Client: The target is the Pseudomonas quinol monooxygenase YgiN. What site does the nanobody address?

Consultant: A surface where helices meet strands, with hydrophobic side chains bordered by polar and charged ones. All structures and outcomes here are computed rather than measured.

Client: The target sequence is: MNVQSASRVVLVHTHEHLLADCGQLLRDSVDLANDDAGCVDCQLHSDAPGLGRWIIQGVWLSEDSMRMSVERVFQPLFDGLIASNALLSIRVCQDERTAGVFEDKPNHAAFDTFF

The starting nanobody is: QVQLQESGGGLVQPGGSLRLSCAASGFTFSSNSMYWVRQAPEKGLEWVSTINSGGSTTYYKDSVKGRFTVSRDNAKNTLYLQMNSLKPEDAAQYYCAKLPDFGEVLDGIEELFAYRGQGTQVTVSS

The predicted pose of the binder on its target:
């Protein structure tokens, strides 16, 4: 089987005072992403739910399928979280680099050259 | 390469109006939600307004609702903020911004609005 899949790990930090509401929105969005024909699997994990730290792990059939899910599902999710002052940060990474690490050292280049 | 360039700032009296513009290039503008954020001296960035990619959904910080209107022209790759009934507390450097898309792999970034222009100054004085 020769499939060029796209995989991403999204680390989401939400405000502690809104944990139940944010958790429901994140779960609903992950469920919606799983309805996309190009989504192989999308999961929500919480390694520290009392601290508002969430992990979205997604696999798509292609980069194009992933971008369709981002525009249809994840952009509206993040827009709403920002508008309700619920989103503190997001970080988009490839799977093996950052799984389970919210306290990674800042990359000084993040300010200069991410285009 | 993402480029955002804000313009239209200036000095106005309380109750006055300004219209800000943001010229965008280096990314597919019509596929991205866009944001206005502002920063007053010695303060952090403050979210002001959001508009979705198609322009059909807008959000505003409570303190600007009814006074500010965000809009976009996807044919011209331009974002706008109409600011009416300006108050001294609206004085700030205003930026347009976008979030990273999932095609960009970012390491160590913790700040939401890293993709923004140089800003345009809005000054409100009596």
């Amino acid at each position: 089987m020769n499939v060029q899949s796209a995989s991403r790990v999204v680390l989401v930090h939400t405000h502690e005072h809104l944990l139940a509401d944010c958790g429901q929105l994140l779960r609903d969005s992950v469920d919606l992403a799983n309805d996309d024909a190009g989504c192989v699997d999308c999961q929500l994990h919480s390694d520290a739910p009392g601290l508002g730290r969430w992990i979205i792990q997604g696999v798509w059939l292609s980069e194009d399928s992933m971008r369709m899910s981002v525009e249809r599902v994840f952009q509206p999710l993040f827009d709403g979280l920002i508008a309700s002052n619920a989103l503190l940060s997001i970080r988009v990474c490839q799977d093996e680099r950052t799984a389970g690490v919210f306290e990674d050292k800042p990359n000084h280049a993040a300010f200069d050259t991410f285009f | 390469q993402v480029q955002l360039q804000e313009s239209g700032g200036g000095l106005v009296q309380p109750g006055g109006s300004l219209r800000l513009s943001c010229a965008a290039s280096g990314f597919t503008f019509s596929s991205n939600s866009m944001y206005w954020v502002r920063q007053a001296p010695e303060k952090g960035l403050e979210w002001v307004s959001t508009i979705n990619s198609g322009g059909s959904t807008t959000y505003y910080k409570d303190s600007v609702k009814g006074r500010f209107t965000v809009s976009r022209d996807n044919a011209k790759n331009t974002l706008y903020l109409q600011m009416n009934s300006l108050k001294p507390e609206d004085a700030a450097q205003y930026y347009c911004a976008k979030l990273p898309d999932f095609g960009e792999v970012l390491d160590g970034i913790e700040e939401l609005f890293a993709y923004r222009g140089q800003g345009t100054q809005v000054t409100v004085s009596s």

The first step changes the binder with Ser31Tyr in CDR1 and Leu99Val in CDR3. What happens?

Consultant: Ser31 has a backbone hydrogen bond to target Gln75, and Leu99 rests against target Ile82. The variant is expected to be a weaker binder. Tyr31 keeps the bond, but the pose shifts, and both Val99 and binder Phe113 lose Ile82. Thinner packing may be responsible, though neither change is isolated.

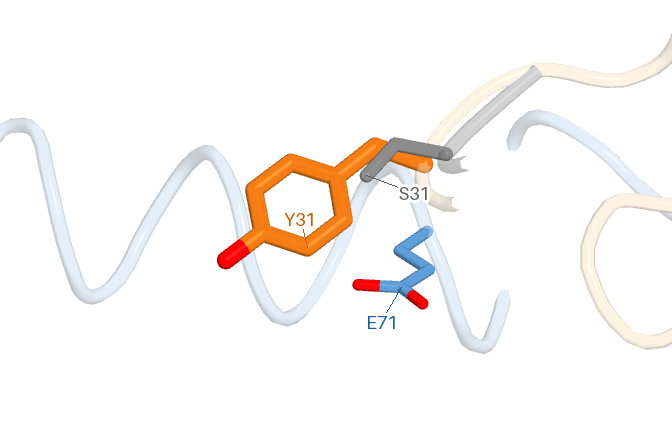
Ser31Tyr near target Glu71, with the old side chain gray, the new one orange and target residues blue. The close-ups each come from a single predicted structure, whose polar contacts are dashed; the description keeps to bonds found in a majority of the models.

Client: What about Tyr35Asn with Tyr59His?

Consultant: Tyr35 in CDR1 hydrogen-bonds to target Asp79 and touches Ile82, while Tyr59 in CDR2 meets target Ala83. The pair is predicted to be severely damaging. No reliable complex emerges, perhaps because smaller polar side chains cannot cover this helix.

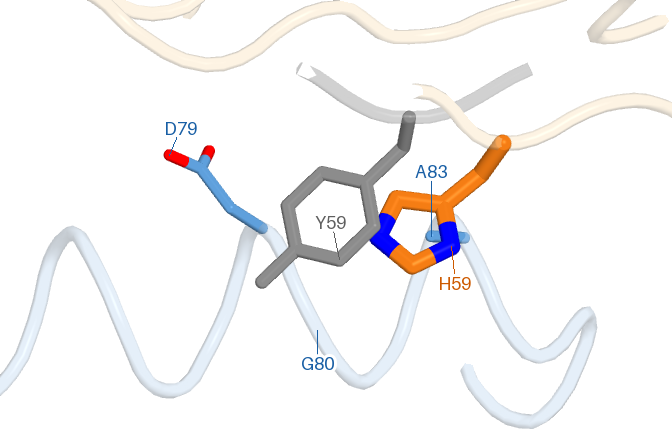
Tyr59His beside target Asp79, Gly80 and Ala83.

Client: And Tyr59Asn with Gly103Glu?

Consultant: Tyr59 covers target Ala83, and Gly103 in CDR3 only grazes target Arg8 and Met66. A weaker binder is expected. Asn59 has no lasting contact, and Glu103 forms a salt bridge with target Arg67 but sits near target Glu63. Lost packing and repulsion may outweigh that bridge and another from binder Glu110 to target Arg91.

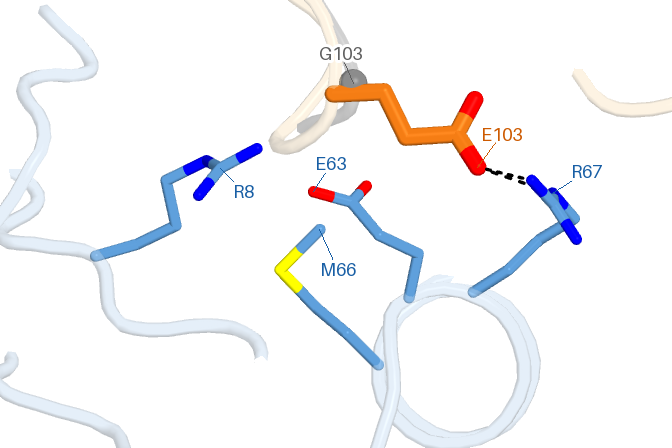
Gly103Glu among target Arg8, Glu63, Met66 and Arg67.

Client: How do Asn32Leu and Asp107Gln fare?

Consultant: Asn32 in CDR1 brushes target Gln75, and Asp107 in CDR3 skims target Arg91, Arg97 and Ala110. These changes are predicted to be tolerated, without gain. Leu32 and Gln107 only graze target Gln75 and Thr98 respectively, probably too lightly to matter.

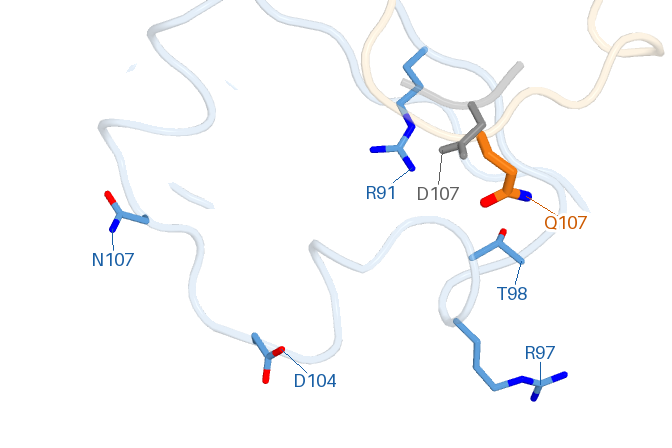
Asp107Gln near target Arg91, Arg97 and Thr98.

Client: The next step pairs Gly103Phe with Ile109Asp, both in CDR3.

Consultant: Gly103 lies just within reach of target Arg8 and Met66, as Ile109 does of target Arg91. Predicted binding is essentially unchanged. Phe103 settles against target Arg8, Met66 and Arg67, while Asp109 forms no salt bridge with Arg91. The extra packing brings no net benefit, which the contacts do not explain.

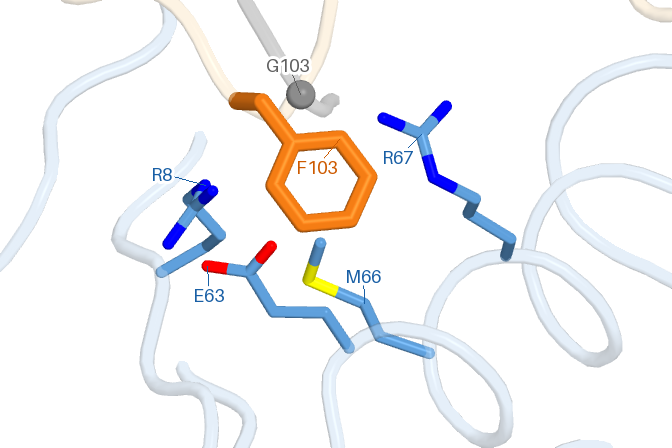
Gly103Phe with target Arg8, Glu63, Met66 and Arg67.

Client: What if Leu99Val comes with Gly108Trp?

Consultant: Leu99 leans on target Ile82, and Gly108 in CDR3 hardly meets target Arg91. The combination is predicted to be tolerated, but no better. Val99 keeps only a faint touch on Ile82, while Trp108 reaches target Phe114. A small loss and a small gain may cancel, or both may be unimportant.

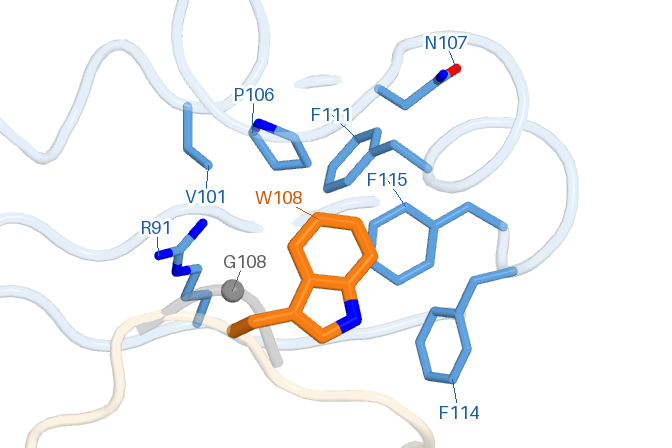
Gly108Trp near target Arg91, Phe111 and Phe114.

Client: And Thr58Lys with Gly103Phe?

Consultant: Thr58 in CDR2 has no stable partner, and Gly103 has its light touch on target Arg8 and Met66. Binding is expected to stay about level. Lys58 remains free, while Phe103 lies against target Glu63, Met66 and Arg67 in a shifted pose. Filling this space again seems to offer little.

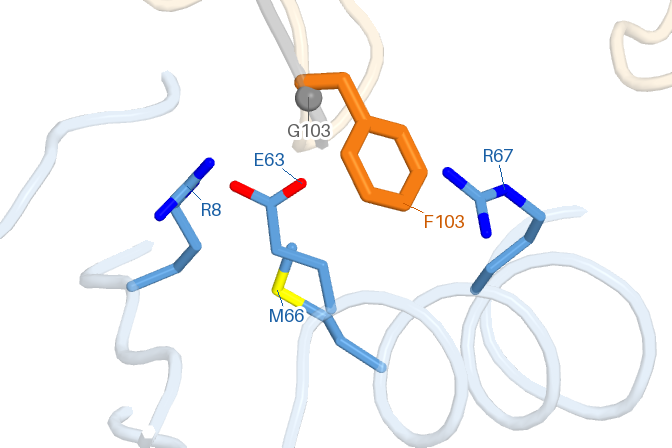
Gly103Phe beside target Glu63, Met66 and Arg67.

Client: What do Asn32Tyr and Ser33Tyr do in CDR1?

Consultant: Asn32 merely brushes target Gln75, but Ser33 hydrogen-bonds to target Gln75 and Asp79, with a backbone bond to Gln75 too. This variant is expected to be a much weaker binder, and it has no dependable pose. A ring probably cannot fit where serine sits so close to the helix, although Tyr32 may contribute.

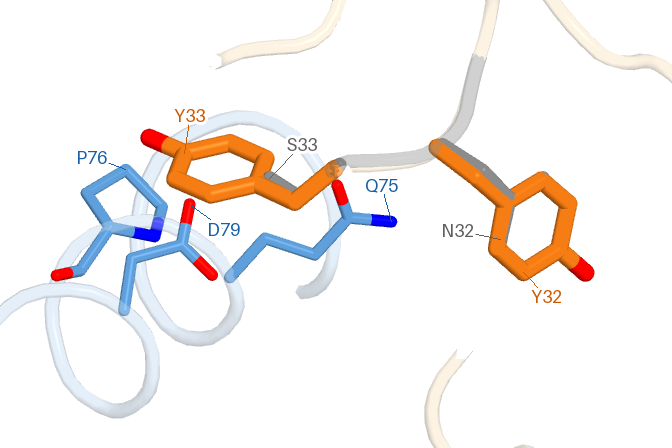
Ser33Tyr and Asn32Tyr laid onto the parent's pose, near target Gln75, Pro76 and Asp79.

Client: How about Ile109Phe and Tyr115Trp in CDR3?

Consultant: Ile109 skims target Arg91, and Tyr115 makes no persistent contact. The step is predicted to be neutral. Phe109 just reaches target Leu88 and Trp115 stays unengaged, so the larger side chains apparently find little to cover.

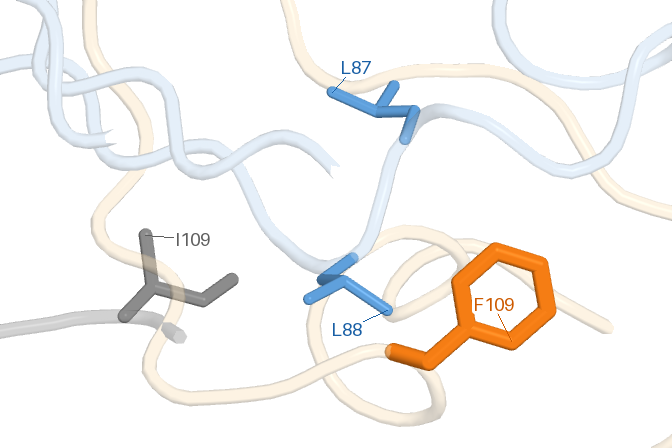
Ile109Phe near target Leu87 and Leu88, with the old binder laid onto the new pose.

Client: And Asn32His with Phe102Asp?

Consultant: Asn32 grazes target Gln75. Phe102 in CDR3 nestles among target Val10, Met66, Val70, Phe74, Phe78 and Val92, with a backbone hydrogen bond to Arg8. The changes are predicted to be highly damaging, leaving no credible complex. The likeliest cause is trading a ring for a charge in a hydrophobic pocket, where shedding water is costly, though His32 is not tested alone.

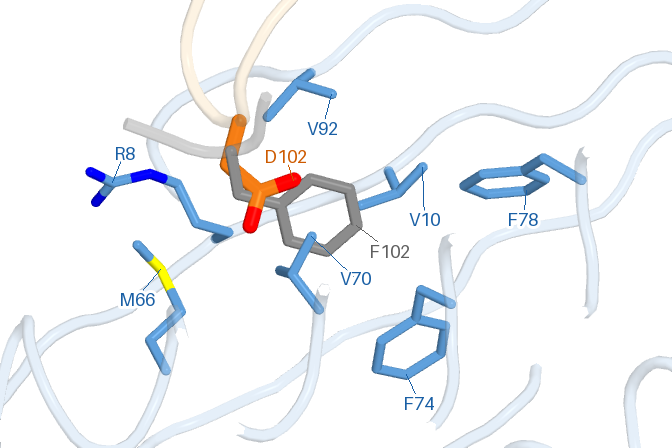
Phe102Asp laid onto the parent's pose, among target Val10, Met66, Val70, Phe74 and Phe78.

Client: What follows from Leu106Pro and Ile109Gly in CDR3?

Consultant: Leu106 shares a backbone-to-backbone hydrogen bond with target Val92, and Ile109 skims target Arg91. The pair is predicted to be advantageous, and the variant replaces the starting design as the parent sequence. Pro106, lacking an amide hydrogen, makes no steady contact, and Gly109 still only grazes Arg91. The contacts do not explain the gain; an altered loop shape is one possibility.

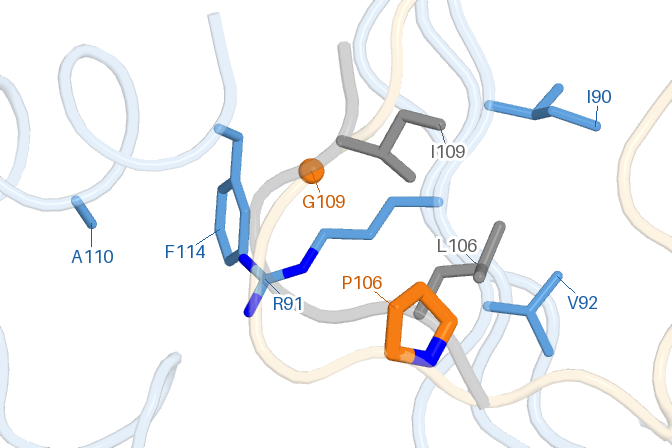
Leu106Pro and Ile109Gly near target Ile90, Arg91 and Val92.

Client: On that parent sequence, what about Ser31Tyr with Glu104Asp?

Consultant: Ser31 has its backbone bond to target Gln75, while binder Glu104 in CDR3 has no regular partner. The result is expected to be a stronger binder, and both changes carry forward. In a shifted pose, Tyr31 lies against target Arg67, and binder Asp104 brushes target Val92. Binder Pro100 gains target Ile90, and binder Ser33 exchanges its backbone bond to Gln75 for packing. A ring against arginine may help, but Tyr31 also appears in the weaker first variant, so context probably matters.

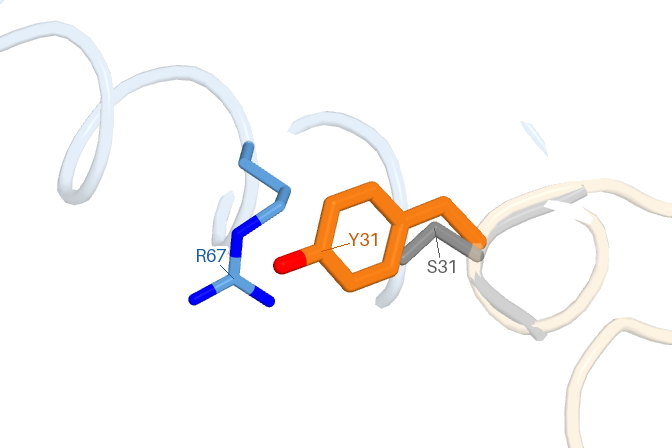
Ser31Tyr beside target Arg67, with the old binder laid onto the new pose.

Client: And Leu99Val with Asp107Glu?

Consultant: Leu99 now contacts target Phe78 and Ile82, and Asp107 lightly touches target Arg91. This step is predicted to be advantageous, so both changes join the parent sequence. Val99 only grazes target Ile82 and Ile90, and Glu107 has no steady partner, but binder Tyr31 and Ser53 gain hydrogen bonds to target Gln75. The loops may seat better on the helix. Valine alone cannot take the credit, since its earlier pairings give a loss or no change.

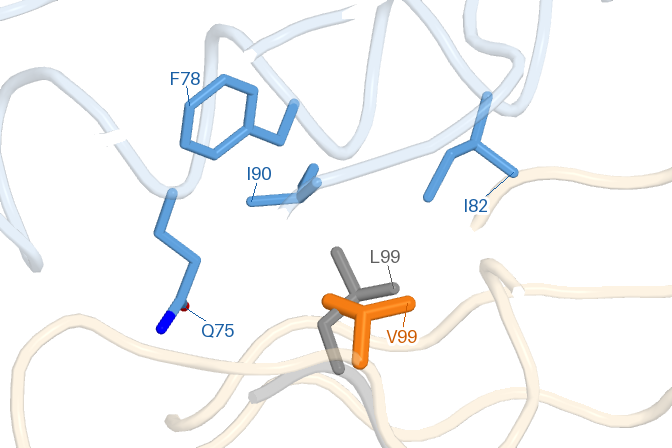
Leu99Val with target Gln75, Phe78, Ile82 and Ile90.

Client: What happens with Tyr59Met and Asp101Phe?

Consultant: Tyr59 spans target Asp79 and Ala83, and Asp101 in CDR3 just reaches target Val92. A far weaker binder is expected. Met59 keeps only Asp79. Phe101 meets target Val70 and Gln75, but binder Ser53 loses its bonds to Gln75, and binder Leu112 loses target Ile90. The new ring may disturb more than it adds, and losing the tyrosine may also cost.

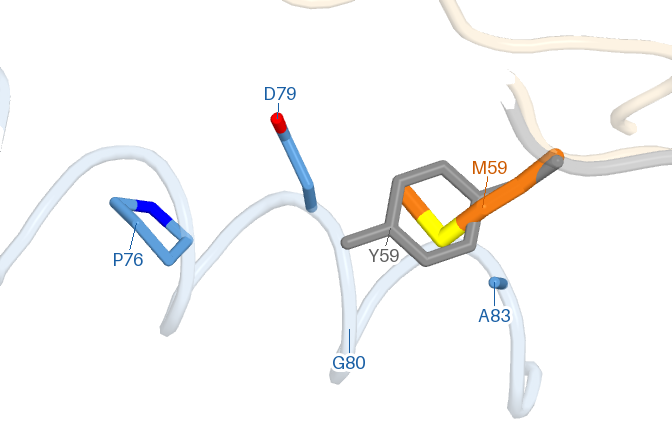
Tyr59Met beside target Pro76, Asp79, Gly80 and Ala83.

Client: And Ser33Asp with Asn52Asp?

Consultant: Ser33 hydrogen-bonds to target Gln75 and Asp79, both of which Asn52 in CDR2 brushes. The changes are predicted to be damaging. Asp33 makes a backbone bond to Gln75 but presses its negative charge close to Asp79. Asp52 disengages, and binder Ser53 loses its bonds to Gln75. Repulsion is a plausible cause.

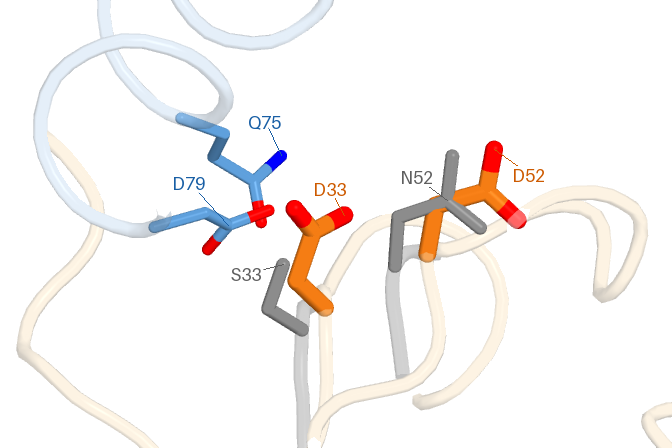
Ser33Asp and Asn52Asp near target Gln75 and Asp79.

Client: Which design comes out best overall?

Consultant: The one carrying Ser31Tyr, Leu99Val, Glu104Asp, Leu106Pro, Asp107Glu and Ile109Gly. It is expected to be a much stronger binder than the start, and its interface is confidently predicted.

Its sequence is: QVQLQESGGGLVQPGGSLRLSCAASGFTFSYNSMYWVRQAPEKGLEWVSTINSGGSTTYYKDSVKGRFTVSRDNAKNTLYLQMNSLKPEDAAQYYCAKVPDFGDVPEGGEELFAYRGQGTQVTVSS

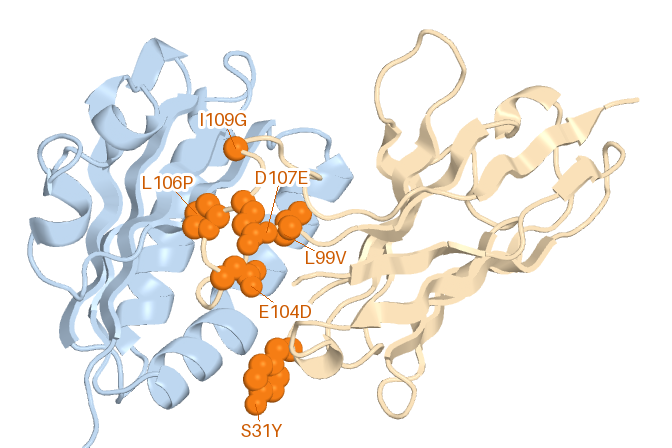
The final complex, with the target pale blue, the binder pale orange and changed side chains as orange spheres.

Client: So what does this target want from a binder?

Consultant: The predictions favor an aromatic anchor at binder Phe102, in the pocket lined by target Val10, Trp60, Met66, Val70, Phe74 and Phe78. They also favor neutral hydrogen-bonding groups facing target Gln75 and Asp79, supplied by the binder's small Ser33 and Ser53 and by Tyr35. Binder Tyr35, framework Trp47, Tyr59 and Leu112 provide broad hydrophobic cover around target Ile82 and Ala83. At the edges, binder Tyr31 rests on target Arg67, and binder Glu110 pairs with target Arg91.

The predictions argue against a charge at binder position 102, bulk or acid at 33, and replacing the tyrosines at 35 and 59, though each lesson comes from paired changes. Adding rings to CDR3 brings no predicted gain. Every favorable step instead includes subtler or smaller CDR3 residues that make little direct contact, while keeping the anchor in place.